# Shaping a minibinder against a predicted excinuclease

A tryptophan, with its broad ring system and hydrogen-bonding NH, is the most distinctive residue at this site on a predicted excinuclease from Mycoplasmatota. Facing it is a three-helix minibinder of 63 residues. Every structure here is computed, and each verdict on binding comes from a predicted interface score, not a measurement.

Target, possibly one domain of the protein: MKVFDEDGFLDLRHEMNFSKKDIFKGVYIIWNKTKNLYYVGQSKNVNKRIFRDHFNNNDVKNIIFAKDWWNGDDFYYKTIECETKDELDSLEKELIEKYNSFVSGYNKTGGNV

Starting binder: QSEDELTEEEYRAELRPKLRNSMIKHRDYFKEHASPEELAKILAGVKKYFPFVYDDIKEILSQ

The predicted pose of the binder on its target:
């Protein structure tokens, strides 16, 4: 049974118990509720990105939340399906600003590149 | 693209080494900074959500 909070976020650890088979392009948000810190990203396959790619050795270094995650902080996630690259870029930028995920979050590559 | 549609068993097999490597990378941090209570909470969470790596993570944290 999926668990939602008020904004449609799902419990990340609970959902990590299941192989995600739906393939879609979109923007995703990872939320550390304990610290109120966010990560925003985009992918042509958001479920693979969230549940498989971010755990690659190189991505573990880029996802600075690994310490918080192992420490047991309450992590949630949400995905938003998009159709075009312009939609992905616009929504990602909007959500990075909305959640302040670059300055007060986990986004390292947002505006610094 | 069928390789992106993993069974539960295939998914766990892919995830296991990734979780091991992540804890190995952060082991020294947790051994230096985590209280015994915090370490117990880490292991309890692993046992609850990822039992297939529990023995691995417990051994890594004991080293």
């Amino acid at each position: 049974m999926k668990v939602f909070d008020e904004d449609g976020f799902l419990d990340l650890r609970h959902e990590m118990n299941f192989s995600k088979k739906d393939i879609f392009k979109g923007v995703y948000i990872i939320w550390n509720k304990t610290k109120n810190l966010y990560y925003v990203g985009q992918s042509k396959n958001v479920n693979k990105r969230i549940f498989r790619d971010h755990f690659n050795n190189n991505d573990v270094k880029n996802i600075i939340f690994a310490k918080d995650w192992w420490n047991g902080d309450d992590f949630y996630y949400k995905t938003i399906e998009c159709e075009t690259k312009d939609e992905l870029d616009s929504l990602e930028k909007e959500l990075i600003e909305k959640y302040n995920s670059f300055v007060s979050g986990y986004n390292k590559t947002g505006g610094n590149v | 693209q069928s390789e992106d549609e993993l069974t539960e068993e295939e998914y766990r097999a892919e995830l296991r080494p990734k979780l091991r490597n992540s804890m190995i990378k952060h082991r020294d941090y947790f051994k230096e900074h985590a209280s015994p209570e915090e370490l117990a909470k880490i292991l309890a969470g692993v046992k609850k959500y990822f039992p297939f790596v529990y023995d691995d993570i417990k051994e890594i944290l004991s080293q």

Each design is compared with the working design, the best so far, and its replacements are dropped unless stated otherwise. Target residues are marked as such; all others are the binder's.

## L19F + K25V + F30L + Y49I

Problem: How does the starting binder respond to these nonpolar replacements in helices 1 and 2?

Solution: The calculation strongly disfavors them and yields no reliable pose. Originally, L19 and F30 both lie against target W70, K25 hydrogen-bonds to the target N57 backbone, and Y49 rests on target R13. Reshaping this packing may spoil the fit, but no single replacement can be blamed.

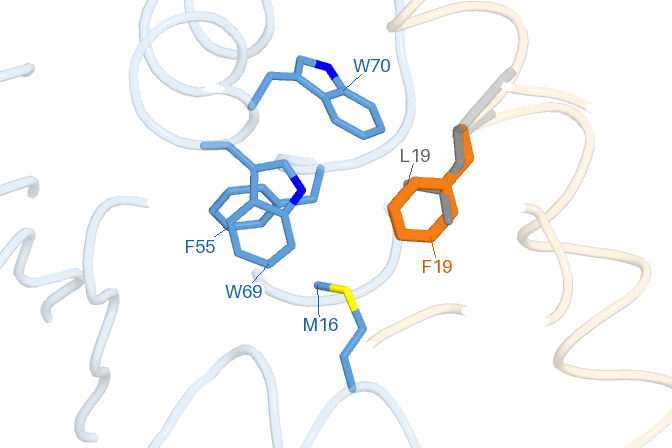
L19F near target F55, W69 and W70, with the old side chain gray, the new one orange and target residues blue. Here and below, any dashes link polar atoms that lie close in one sampled model; the description keeps to bonds found in a majority of the models.

## S22N + K25F + H26Y

Problem: What do an amide and two aromatic replacements do in helix 1?

Solution: The score is essentially unchanged. N22 keeps serine's hydrogen bond to target W70, and Y26 gains one to the target I63 backbone. F25 gives up lysine's bond and only grazes target I63, so gains and losses may cancel.

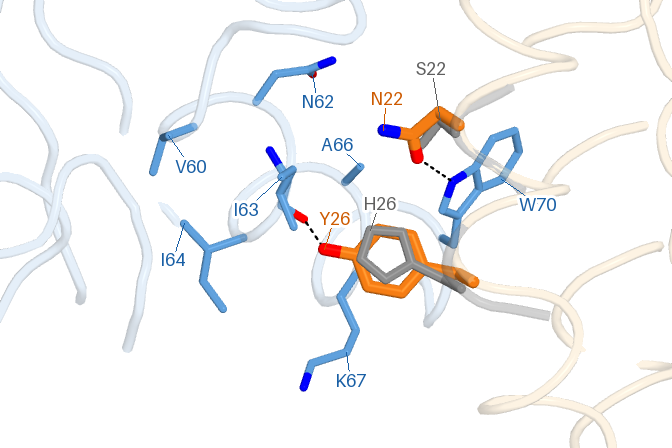
H26Y and S22N near target I63, A66, K67 and W70.

## Y11F + K18M + H26Y

Problem: Does this helix 1 combination help or hurt?

Solution: It is inferior by the score. F11 lacks the hydroxyl that bonded to the target M16 backbone, and M18 loses lysine's bonds to target R52 and N56. Y26 bonds to the target N62 backbone, perhaps too little compensation.

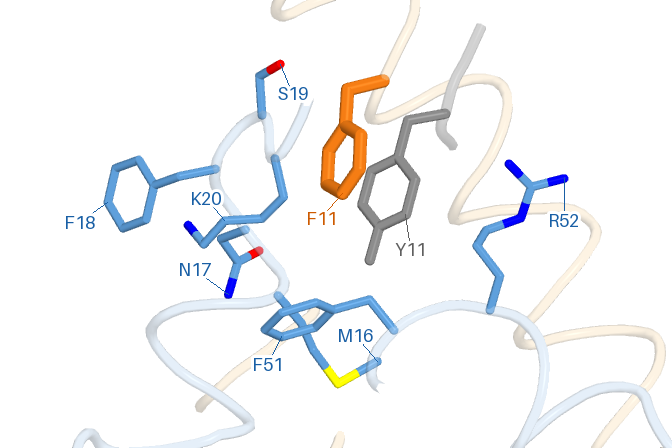
Y11F near target M16, N17, F18 and S19.

## K18M + S22N + K41R

Problem: How do K18M and S22N fare alongside an arginine in helix 2?

Solution: They are expected to enhance affinity, and all three replacements enter the working design. M18 trades hydrogen bonds for packing along target R52, F55 and N56. N22, whose amide both donates and accepts, bonds to target W70 and the target F55 backbone. R41 newly reaches the target N71 backbone. The credit cannot be divided.

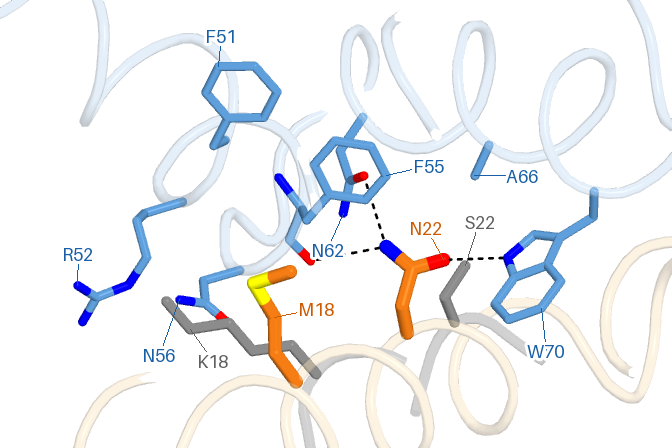
K18M and S22N near target R52, F55, N56 and W70.

## L6I + E8D + N22Q + I42V

Problem: What follows from four chemically conservative replacements?

Solution: This design is far inferior by the score. Q22 still bonds to target W70 but loses the target F55 backbone bond, suggesting that amide reach matters. V42 stays against target W70, while I6 and D8 remain peripheral. The contacts hardly explain so large a drop.

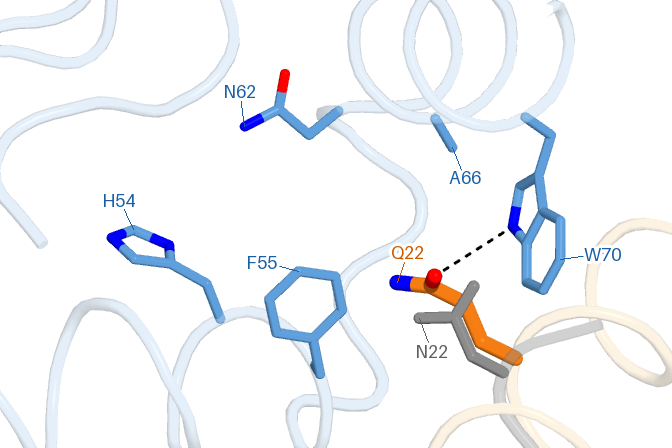
N22Q near target F55 and W70.

## Y11E + Y29D + F50L

Problem: What happens when three aromatic residues become two acids and a leucine?

Solution: Predicted affinity falls sharply, and no dependable pose emerges. Y11 had covered target F18 and S19, Y29 target K67, and F50 target R13, M16, N17 and W69. Smaller or charged side chains plausibly cannot supply that broad packing.

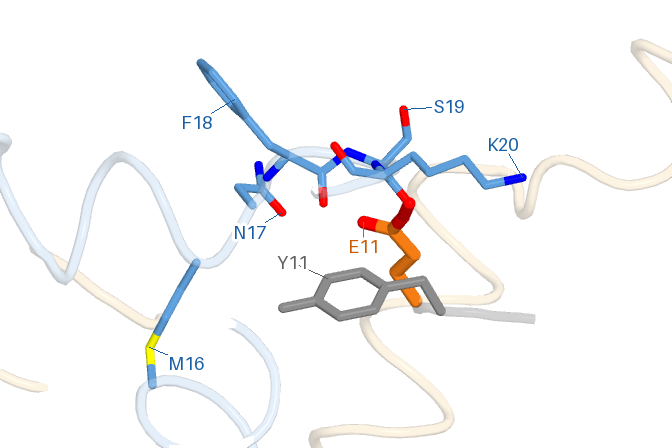
Y11E near target M16, F18 and S19.

## P17T + K25F

Problem: How does helix 1 take a threonine and a phenylalanine?

Solution: The calculation favors the pair, and both join the working design. F25 exchanges lysine's backbone bond for packing against target N57 and I63. Position 17 has no lasting target contact either way, but removing proline may steady the helix. Since K25F appeared earlier in a neutral combination, its surroundings may matter.

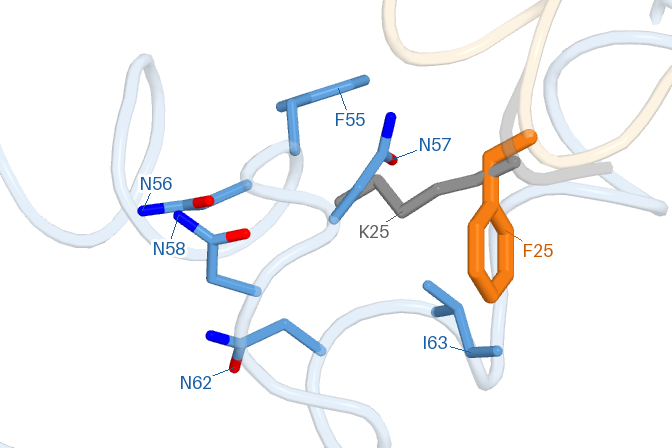
K25F near target N57 and I63.

## Y11F + F25N + Y49R

Problem: What is the effect of changing the aromatic residues at 11, 25 and 49?

Solution: Expected affinity stays about level. F11 keeps its packing without tyrosine's hydrogen bond, while N25 only brushes target N58. R49 forms a salt bridge with target D11 but sits near the positive target R13, so attraction and repulsion may offset each other.

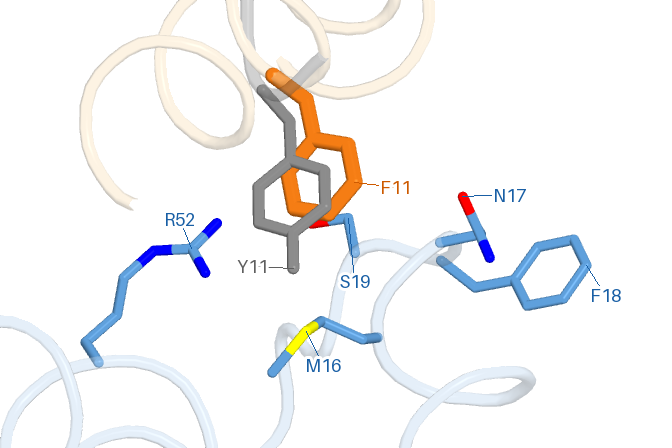
Y11F near target N17, F18 and S19.

## E14K + L15W + F25Y + Y29K

Problem: How does helix 1 fare with two lysines and two larger side chains?

Solution: It is strongly disfavored by the calculation. K14 loses glutamate's salt bridge to target R52, K29 leaves target K67, and Y25 scarcely meets target N57. W15 adds packing on target F51 and F55, but M18 loses the latter. Positive charges probably suit these basic neighbors poorly.

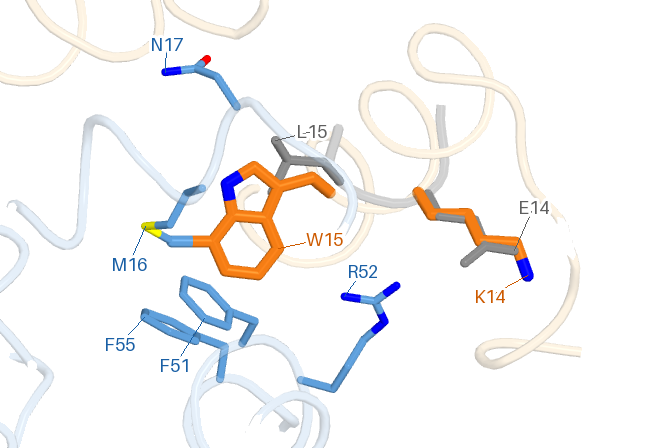
L15W and E14K near target M16, F51, R52 and F55.

## M23S + F25S

Problem: What do two serines do in helix 1?

Solution: They are expected to reduce affinity greatly. S23 still touches target W70, but L19 no longer does. S25 swaps ring packing for a hydrogen bond to target N57. Lost nonpolar surface is a likely cause.

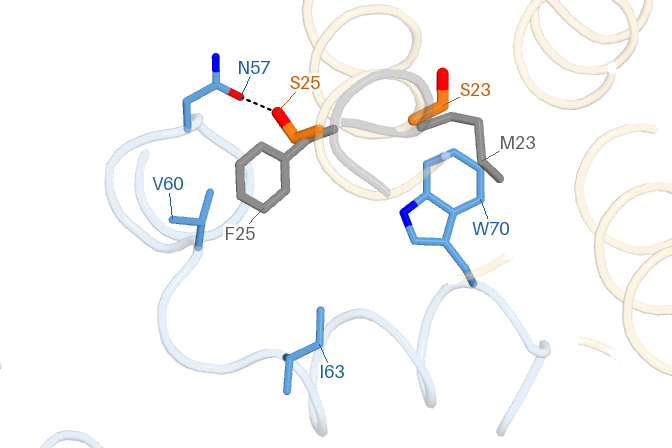
F25S and M23S near target N57, I63 and W70.

## Y11L + E14N + N21F + N22G

Problem: How does this mixed set of helix 1 replacements compare?

Solution: The score ranks it far inferior. L11 retains only target S19, N14 loses the salt bridge to target R52, and F21 loses contact with target N57. G22 has no side chain to bond with target F55 or W70, and glycine may also loosen the helix.

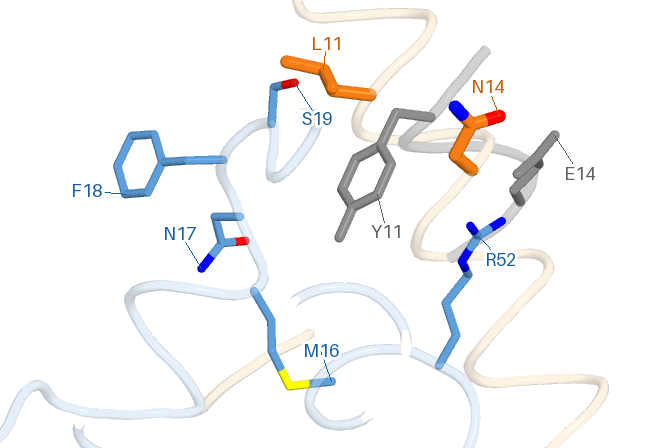
Y11L and E14N near target F18, S19 and R52.

## D4E + Y11E + N22M + H26M

Problem: What comes of two glutamates and two methionines?

Solution: The calculation disfavors them. M22 packs widely, including against target F55, W69 and W70, but forfeits asparagine's hydrogen bonds. E11 bonds to target S19 yet leaves target N17 and F18. M26 adds target K67, and E4 has no stable contact. Broader packing may not repay these losses.

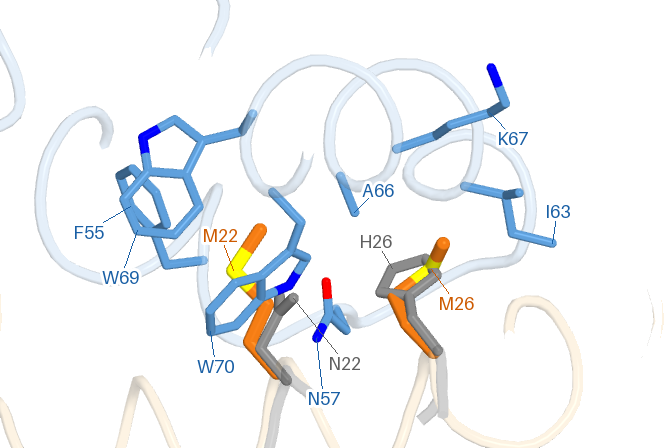
N22M and H26M near target F55, A66, K67 and W70.

## D4N + E5D + Y11F + H26Y

Problem: How do Y11F and H26Y fare with two replacements near the N-terminus?

Solution: This design is superior by the score, and the working design takes all four. Y26 bonds to the target D59 backbone and lies along target N62, I63 and A66. F11 keeps its ring packing, while N22 gains a bond to target N58. N4 and D5 make no lasting target contact. Y11F and H26Y also appeared together in an inferior design, so context seems to matter.

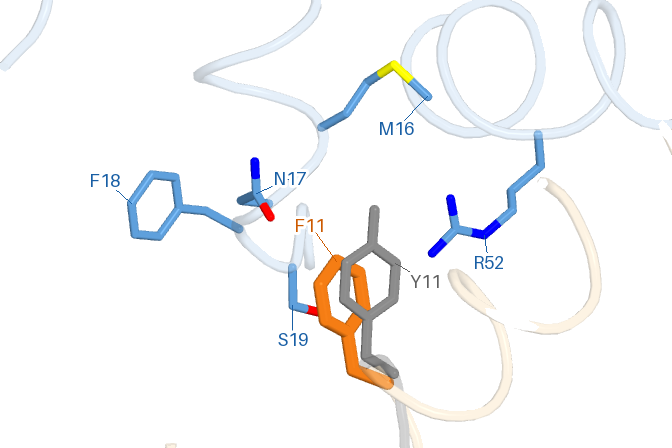
Y11F near target N17, F18 and S19.

## N22S + I42R

Problem: What happens with serine back at 22 and arginine at 42 in helix 2?

Solution: A large reduction in affinity is expected. R42 adds hydrogen bonds to target N71 and the target W70 backbone. S22 keeps its bond to target W70 but loses those to target F55 and N58, and Y26 loses its bond to target D59. That network may be worth more than arginine's gains.

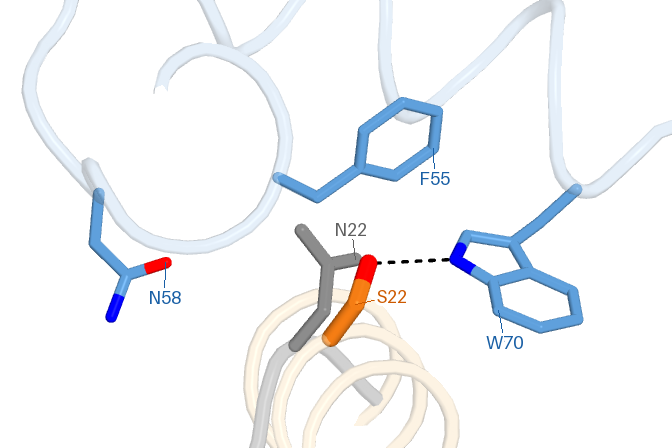
N22S near target F55, N58 and W70.

## M18T + L19S + Y29Q + Y49L

Problem: How does the binder respond to smaller side chains in helices 1 and 2?

Solution: It is far inferior by the score, with no trustworthy pose. M18 had packed against target F51 and F55, L19 against target W69 and W70, Y29 against target I63 and K67, and Y49 against target R13. Shrinking them together probably removes too much packing.

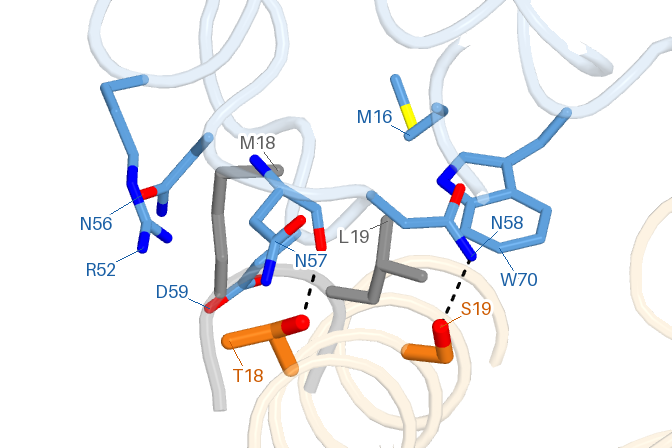
M18T and L19S near target R52, N56 and W70.

## L15Y + F50M

Problem: What if helix 1 gains a ring while the loop after helix 2 loses one?

Solution: The calculation heavily disfavors the exchange. Y15 bonds to the target F51 backbone, but M18 loses target F51 and N56. M50 keeps target M16 and W69 while losing target R13 and N17. Crowding at 15 and thinner coverage at 50 could both contribute.

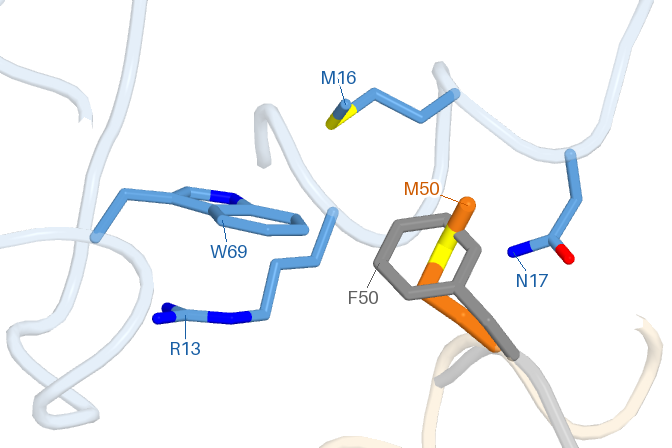
F50M near target R13, M16, N17 and W69.

## M18F + M23A + E38Y

Problem: What results from adding two rings and shortening a methionine?

Solution: Predicted affinity drops steeply. F18 keeps only target R52 and F55. A23 still touches target W70, but L19 loses both target W69 and W70. In helix 2, Y38 forfeits glutamate's hydrogen bond to target N71. A rigid ring at 18 may fit less well than flexible methionine, though its effect is not isolated.

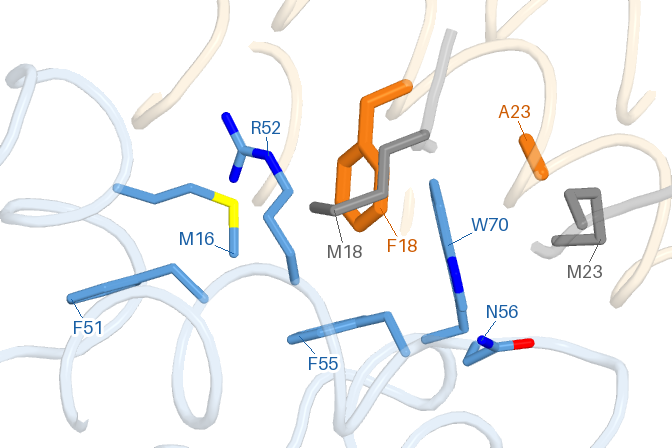
M18F and M23A near target R52, F55 and W70.

## What the target wants

The best design overall comes from D4N + E5D + Y11F + H26Y, on top of K18M + S22N + K41R and P17T + K25F. It is far superior to the start by the score, and its predicted interface is confident.

Final binder: QSENDLTEEEFRAELRTMLRNNMIFYRDYFKEHASPEELARILAGVKKYFPFVYDDIKEILSQ

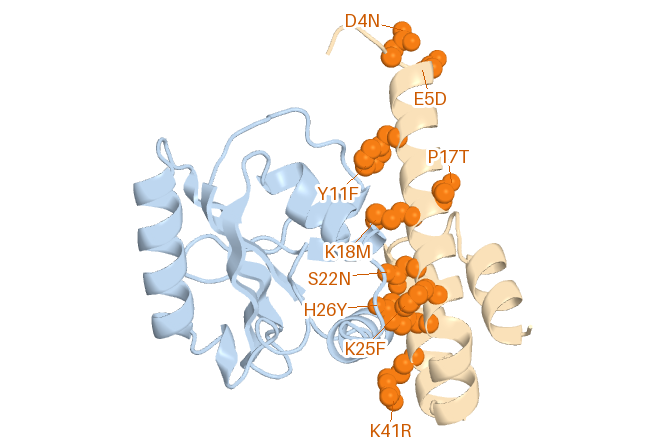
The final complex, with the target pale blue, the binder pale orange and side chains that differ from the start as orange spheres.

The predictions favor a nonpolar cradle for target W70, built from L19, M23, F30, I42, V46 and I57. Beside it, they favor asparagine at 22, bonding to target F55, N58 and W70, and flexible methionine at 18 against target F51 and F55. Leucine at 15 covers target M16, and E38 bonds to target N71.

Aromatic rings suit the edges: F11 on target N17, F18 and S19; F25, Y26 and Y29 along the target stretch from N58 to K67; and Y49 and F50 by target R13. Combinations that change 25 and 49 can nevertheless be neutral.

The calculations advise against small residues at 19 and 23, bulky rings at 15, 18 and 19, acids at 11, lysines facing target R52 or K67, and giving up N22 or F50. Because every replacement was tested in company, these are predicted tendencies rather than isolated effects.